Target, a carboxymuconolactone decarboxylase-like domain-containing protein from Euryarchaeota: MAEKTVPGKTTREQFEERLAQIVEKGADLTAEEWMQSIEQEYGRVPLIFKRMGERPEVLISHLLYKGTVAQTSPLDPKYVELISLAVGAALKCPHCTGYHMQAALRMGASREEVLEVILLSGMISNSSVLANAYRIVDEKLERCIPCETERMAEPKGVPKKGVAARREVAKKEQRP

Starting nanobody (VHH), numbered sequentially along the chain: EVQLVESGGGLVQAGGSLRLSCVASGITISNTWMAWYRQPPGNERDWVATIKREYANYADSVKGRFTVSRDNAKNTLYLQMNSLEPEDTATYYCWDGWNLIWGQGTLVTVSS

The predicted pose of the binder on its target:
């Protein structure tokens, strides 16, 4: 049975405490220590952090942002990692996928939940592919591409404007 | 100075219990991602347990025997270890996933 903890410092107070520590140590030592800590946790430093660490302020900024988003989220920690896993899978980032899968398991996700999240990521990705492809194909079918090709094989008097008119109005606006 | 200091390790007979403590100074560990890891002699550091806010989880090898908890007022993380086995012999480390800092470790030896 887990013992209920008493309230402590707020998330904002802890963040400010962290910033003060960075200022006191300076960027070079902070980044070096953070990379060492990551290495001890995972056995190696991921390439992305090695490259970012060549500019300590960049690495620190990245890890602060990442830490604040993930660590202070009001979401159940399991779902923070499962959602991150879905995004990593959809973006085809093997390192993101592997990292967040392991993190999700450590936060209490089951193997079944991990696999389900991958399926959901694929489902949304598939929908995106189909929606984009069908929109393009629909535009071409509305214009009657075979009819257009047939007309171009005929004498040049074939009117082209009448075929496309009913769909041109919708093409002006970009989605946000 | 910012540090995590583990204590409570020692020699114990199989089937016994130990309670490890990790006292944080210079940082506040309330509600943040904290974890226990252990490093058996000659091996890599293995995850043991995680706590974040009220959520806790355990490696399969320790589930049901170990309990992680936190006392925010004392700025201290605990690991209660029951039904210890020789395979639990390791140096146990406290980890703060938010501040990215490790403790120095405390040795637990479980004899047959």
């Amino acid at each position: 049975m887990a013992e209920k903890t008493v309230p402590g410092k707020t998330t904002r107070e802890q963040f400010e405490e962290r910033l003060a520590q960075i200022v006191e140590k300076g960027a070079d030592l902070t980044a070096e220590e953070w990379m060492q800590s990551i290495e001890q946790e995972y056995g190696r430093v991921p390439l992305i952090f090695k490259r970012m660490g060549e500019r300590p302020e960049v690495l620190i900024s990245h890890l602060l942002y990442k830490g604040t988003v993930a660590q202070t989220s009001p979401l159940d920690p399991k779902y923070v990692e499962l959602i991150s896993l879905a995004v990593g899978a959809a973006l085809k980032c093997p390192h993101c996928t592997g990292y967040h899968m392991q993190a999700a398991l450590r936060m209490g996700a089951s193997r079944e939940e991990v696999l389900e999240v991958i399926l959901l990521s694929g489902m949304i990705s598939n929908s995106s592919v189909l929606a984009n492809a069908y929109r393009i194909v629909d535009e071409k079918l509305e214009r009657c591409i075979p009819c257009e090709t047939e007309r171009m094989a005929e004498p040049k008097g074939v009117p082209k404007k009448g075929v496309a008119a009913r769909r041109e109005v919708a093409k002006k606006e970009q989605r946000p | 100075e910012v540090q995590l200091v583990e204590s409570g390790g020692g020699l114990v007979q199989a089937g016994g219990s130990l309670r490890l403590s990790c006292v944080a100074s210079g940082i506040t560990i309330s509600n943040t991602w904290m974890a226990w890891y252990r490093q058996p002699p000659g091996n890599e550091r293995d995850w043991v347990a995680t706590i974040k806010r009220e959520y806790a989880n355990y490696a399969d090898s320790v589930k049901g025997r170990f309990t992680v908890s936190r006392d925010n007022a004392k700025n201290t993380l605990y690991l209660q270890m029951n039904s210890l086995e020789p395979e639990d012999t390791a140096t146990y480390y406290c980890w703060d996933g938010w501040n990215l800092i490790w403790g120095q470790g405390t040795l637990v030896t479980v004899s047959s």

Nothing was measured at the bench; all structures and effects on binding are a model's predictions.

## Trial 1: W33S+W95N

Where W33S+W95N was made, the binder's predicted affinity was roughly preserved. In CDR1, Trp33 had packed against the target's Gln71 and Met107, whereas Ser33 made only a backbone hydrogen bond to Gln71. In CDR3, Asn95 scarcely reached the target's Ser37 and Glu41, which Trp95 had covered. New contacts from binder Asn31 to target Thr11 and Gln14 may have offset the lost packing, although binder Glu1 also approached the like-charged target Glu24. The starting design remained the baseline.

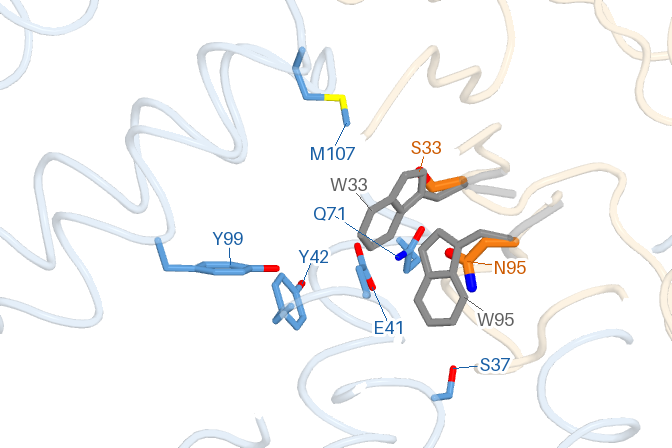
W33S+W95N with target residues including Ser37, Glu41, Gln71 and Met107, showing old side chains in gray, new ones in orange and the target's in blue. Here and below, any dashes link polar atoms that lie close in one sampled model; the description keeps to bonds found in a majority of the models.

## Trial 2: N57D+N99Y

N57D+N99Y yielded a binder predicted to grip the target less firmly than the baseline, and it was dropped. Asn57 in CDR2 had hydrogen-bonded to the backbone of the target's Leu105 and Arg106, while Asn99 in CDR3 had only grazed Arg18, Gln21 and Trp34. The variant could not be placed reliably. Aspartate lacks asparagine's hydrogen-bond donor, and tyrosine adds bulk, so either could have been responsible.

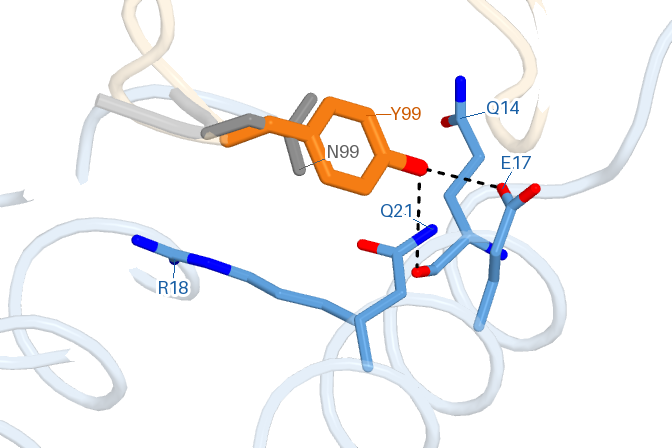
N99Y with target Gln14, Glu17, Arg18 and Gln21.

## Trial 3: S30K+T50L

The S30K+T50L form was predicted to grip the target far less tightly, and was not kept. Ser30 in CDR1 had sat against the target's Gly8 and hydrogen-bonded to Gln14 and the backbone of Lys9. Thr50 in CDR2 had packed on the target's Met107. No dependable pose emerged, but both replacements were larger and may not have fitted these close contacts.

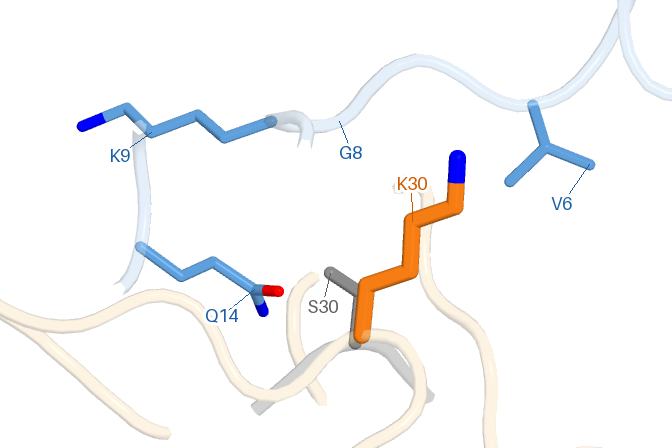
S30K with target Val6, Gly8, Lys9 and Gln14.

## Trial 4: G26R+K52R

With G26R+K52R, computed affinity held about level. Arg26 in CDR1 retained glycine's backbone hydrogen bond to the target's Gln21 and added a salt bridge with Glu24. In CDR2, Arg52 still packed on the target's Pro77, but lacked lysine's packing on Gln71 and its bond to the Ala70 backbone. Binder Ser30 also lost its bond to target Lys9. Gains and losses plausibly cancelled, and the baseline stood.

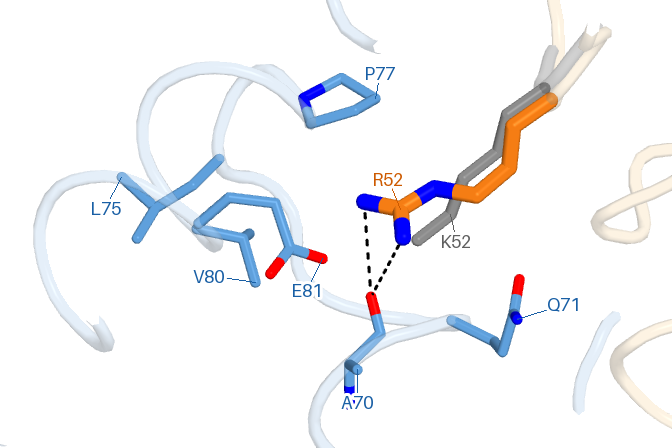
K52R with target residues including Ala70, Gln71 and Pro77.

## Trial 5: S30L+I101H

S30L+I101H gave a binder expected to hold the target less firmly than the baseline, so it was set aside. Leucine removed the hydroxyl with which Ser30 had bonded to the target's Lys9 backbone, while Ile101 in CDR3 had only brushed the target's Ser37. The variant's position on the target was uncertain. Together with trial 3, this suggested that position 30 suited a small residue, though neither trial changed it alone.

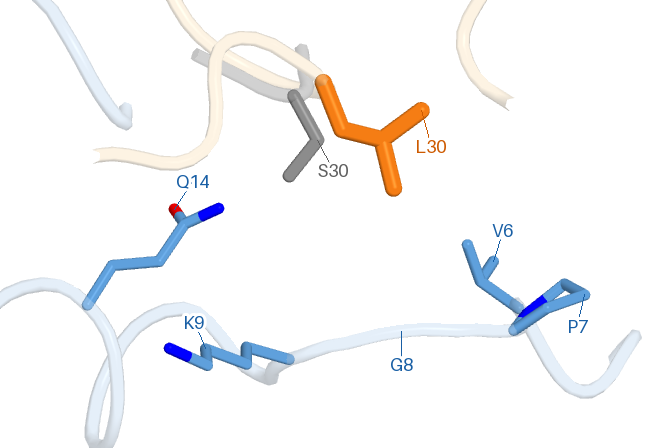
S30L with target residues including Gly8, Lys9 and Gln14.

## Trial 6: N57V+L100Q

The N57V+L100Q form bound far less tightly in the prediction and was discarded. Valine could not supply the side-chain hydrogen bonds that Asn57 had made to the target's backbone. Leu100 in CDR3 had packed against the target's Trp34 and Leu63, a hydrophobic patch likely to suit a polar glutamine poorly. Without a trustworthy pose, the two effects remained conjectural.

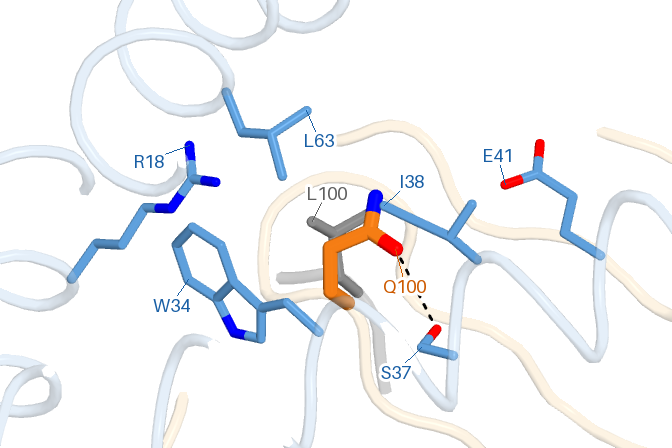
L100Q with target residues including Trp34, Ser37 and Leu63.

## Trial 7: W33L+K52F

Where W33L+K52F was made, predicted affinity climbed. Leu33 packed on the target's Gln71 and Met107, as tryptophan had. Phe52 gave up lysine's bond to the target's Ala70 backbone but kept the packing on Gln71 and Pro77, and an aromatic ring may have suited the nonpolar proline better than a charged chain. Binder Arg53 and Trp102 gained hydrogen bonds to target Gln71 and Ser37, respectively, while binder Thr28, Asn57 and Trp95 each lost some packing. The pair became the new baseline.

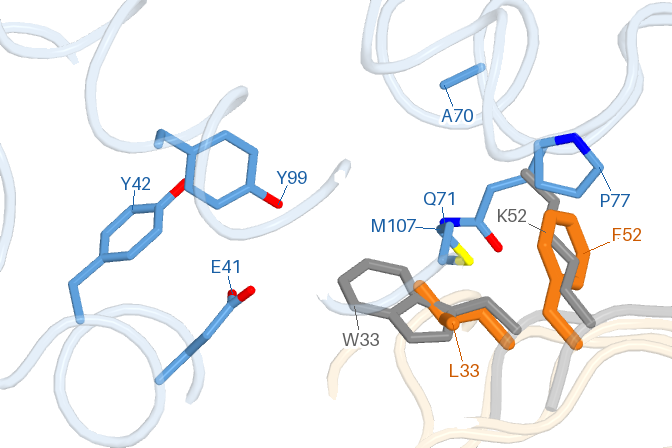
W33L+K52F with target residues including Ala70, Gln71, Pro77 and Met107.

## Trial 8: R53Q+Y55N

R53Q+Y55N yielded a binder modelled to grip about as firmly as the baseline. In CDR2, Arg53 had bonded to the backbone of the target's Gln71 and Ser73, and Tyr55 had bonded to Asp76 and packed on Asp76 and Pro77. Both smaller replacements made only glancing contact, while binder Asn57 regained its packing on target Met107. The old contacts apparently contributed less than their appearance suggested. The baseline was unchanged.

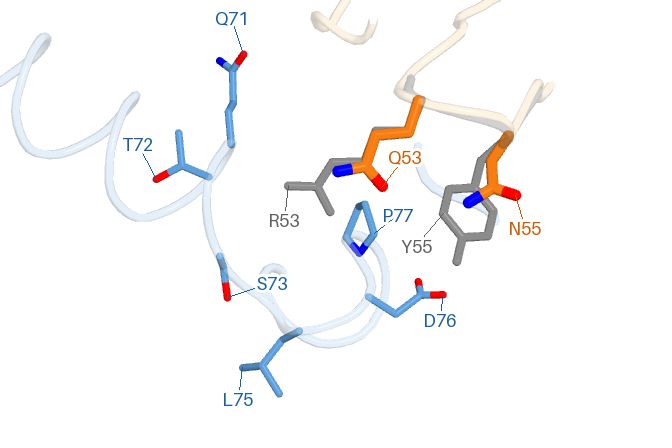
R53Q+Y55N with target residues including Gln71, Ser73, Asp76 and Pro77.

## Trial 9: A56I+G97S

The A56I+G97S form was predicted to grip the target more tightly. Position 56 in CDR2 had no stable target contact before or after. In CDR3, Gly97 had bonded to the target's Gln71 through its backbone, and Ser97 did so through its hydroxyl. Binder Leu33 gained a backbone bond to Gln71, and Asn57 packed on target Met107 and bonded to its backbone, while the bonds gained in trial 7 disappeared. Serine offered the more direct explanation, but an indirect effect of isoleucine could not be excluded. Both mutations were carried forward.

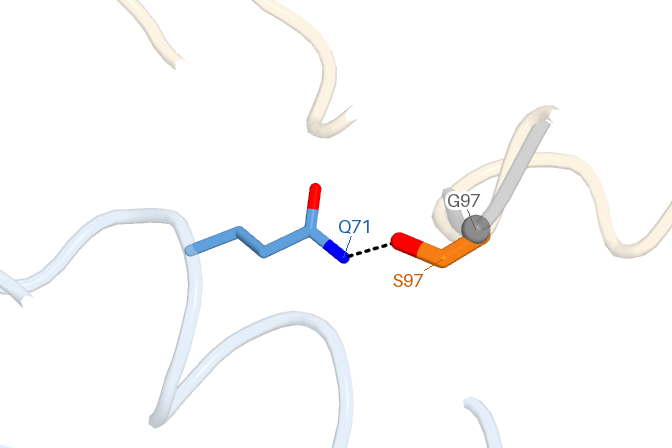
G97S with target Gln71.

## Trial 10: T32R+L33E

With T32R+L33E, computed affinity rose. Thr32 in CDR1 had hardly reached the target's Gln14 and Gln71; the longer Arg32 hydrogen-bonded to both and packed on Gln14, a bridge that plausibly accounted for the gain. Glu33 kept leucine's backbone bond to Gln71 and its packing on Met107, with no evident role for its charge. Binder Phe52 also reached target Met107, while binder Thr28 and Tyr37 lost bonds to target Lys9 and Arg106, respectively. This variant became the baseline.

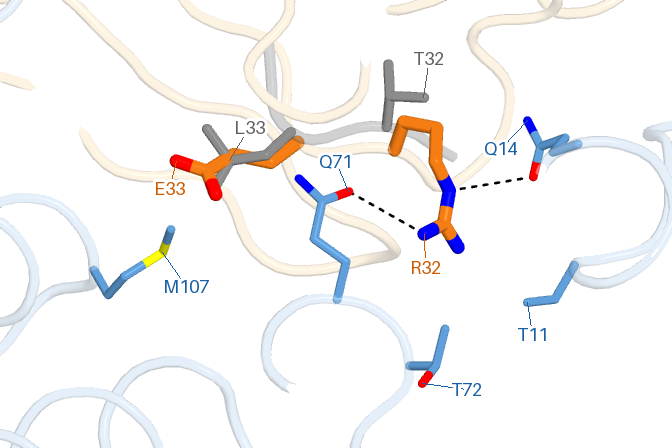
T32R+L33E with target residues including Gln14, Gln71 and Met107.

## Trial 11: Y55L+W98F

Y55L+W98F produced a binder expected to grip far less firmly than the baseline, and it was not retained. Tyr55 had rested on the target's Asp76 and Pro77. Trp98 in CDR3 had packed among the target's Gln14, Phe15, Thr68, Gln71 and Thr72, with a backbone bond to Arg18. The variant found no convincing pose. Since Tyr55 had been replaced without evident cost in trial 8, suspicion fell on Phe98, whose smaller ring may have underfilled that site.

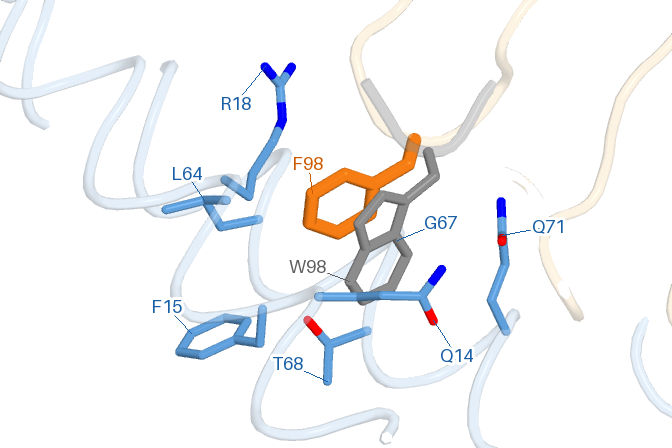
W98F, laid onto the baseline's pose, with target residues including Gln14, Phe15, Thr68 and Gln71.

## Trial 12: N57R+L100E

The N57R+L100E form was modelled as gripping far less tightly, and the baseline stayed. Asn57 had packed on the target's Arg106 and Met107 and bonded to the Met107 backbone; arginine could have brought excess length and a like charge next to Arg106. Glutamate replaced the leucine that had packed on the target's hydrophobic Trp34 and Leu63. As in trial 6, changing both positions left no reliable pose and no way to divide the cost.

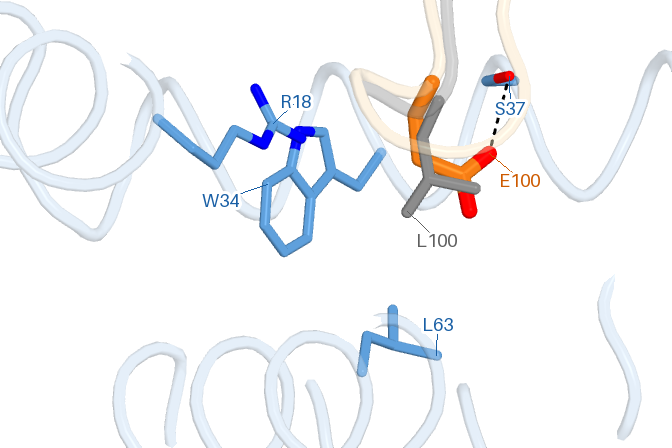
L100E with target Arg18, Trp34, Ser37 and Leu63.

## Trial 13: Y55W+N57D

Where Y55W+N57D was made, predicted affinity fell sharply. Trp55 packed on the target's Asp76 and Pro77 as tyrosine had. Asp57 still touched the target's Arg106, but formed no salt bridge and lost both the packing and the backbone bond at Met107. Binder Thr50 also left Met107 and Arg32 lost its bond to target Gln71, although Thr28 regained packing on target Gln14. The losses pointed toward Asp57, perhaps because it could not donate a hydrogen bond. Neither mutation was kept.

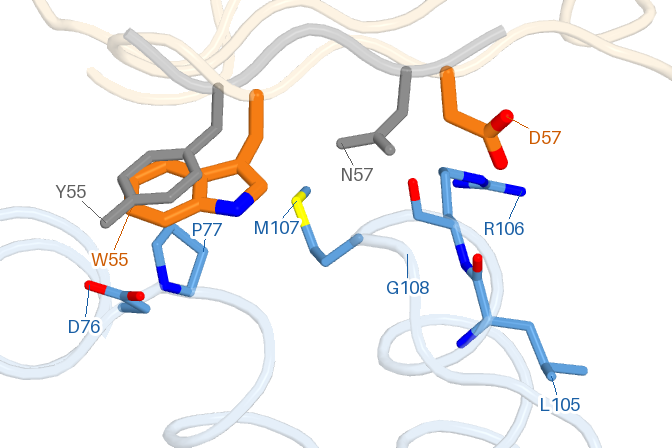
Y55W+N57D with target residues including Asp76, Pro77, Arg106 and Met107.

## Trial 14: T28S+F52T

T28S+F52T yielded a binder predicted to hold the target far less firmly than the baseline, and it was dropped. Thr28 in CDR1 had packed on the target's Lys9 and hydrogen-bonded to Gln14 and Glu17; serine kept the hydroxyl but lacked the methyl group. Phe52 had spanned the target's Gln71, Pro77 and Met107. The variant's placement was unreliable, but threonine was probably too short to cover that surface, where lysine and arginine had both reached Pro77.

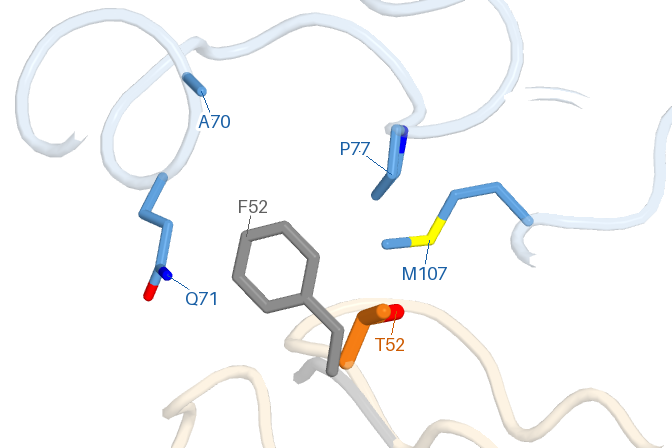
F52T, laid onto the baseline's pose, with target Ala70, Gln71, Pro77 and Met107.

## Trial 15: T28R+N57D

The T28R+N57D form was expected to grip far less tightly and was not adopted. Arginine replaced the compact Thr28 beside the target's positively charged Lys9, and aspartate again removed the Asn57 amide that had bonded to the target's Met107 backbone. No credible pose was obtained, so the contribution of Arg28 remained unclear.

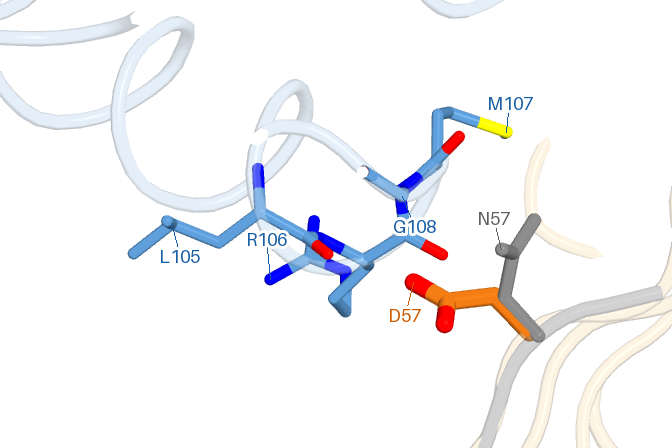
N57D, laid onto the baseline's pose, with target Leu105, Arg106, Met107 and Gly108.

## Overall design

The best design came from trial 10 and carried T32R+W33E+K52F+A56I+G97S relative to the start. Its predicted binding was far better than the starting design's, with moderate confidence in the modelled interface.

Final sequence: EVQLVESGGGLVQAGGSLRLSCVASGITISNREMAWYRQPPGNERDWVATIFREYINYADSVKGRFTVSRDNAKNTLYLQMNSLEPEDTATYYCWDSWNLIWGQGTLVTVSS

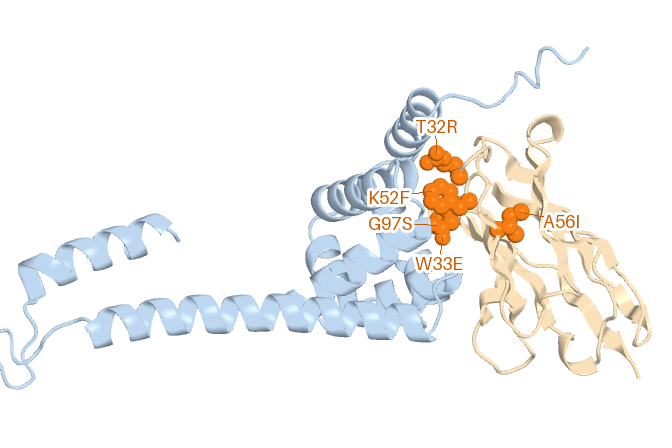
The final complex, with the target in pale blue, the binder in pale orange and the side chains that differ from the start as orange spheres.

## What the predictions favored

Every trial changed two residues, so preferences at single positions were inferences. The predictions favored surrounding the target's Gln71 with hydrogen-bond partners: a long donor at binder position 32 (Arg, also reaching target Gln14), a small hydroxyl at 97 (Ser) and the backbone of 33, whose side chain could vary widely. They also favored an aromatic ring at 52 (Phe) across target Pro77 and Met107, a large ring at 98 (Trp) by target Phe15 and Thr68, and a hydrophobic side chain at 100 (Leu) against target Trp34 and Leu63.

Compact polar residues were favored at binder positions 28 (Thr) and 30 (Ser), near target Lys9, Gln14 and Glu17, and a neutral amide at 57 (Asn), against target Arg106 and Met107. Binder positions 26, 53 and 95 appeared more forgiving. The changes to avoid, all seen in pairs with weaker predicted binding, were replacing Asn57 or Thr28, enlarging Ser30, shrinking Phe52 or Trp98, and making position 100 polar or charged.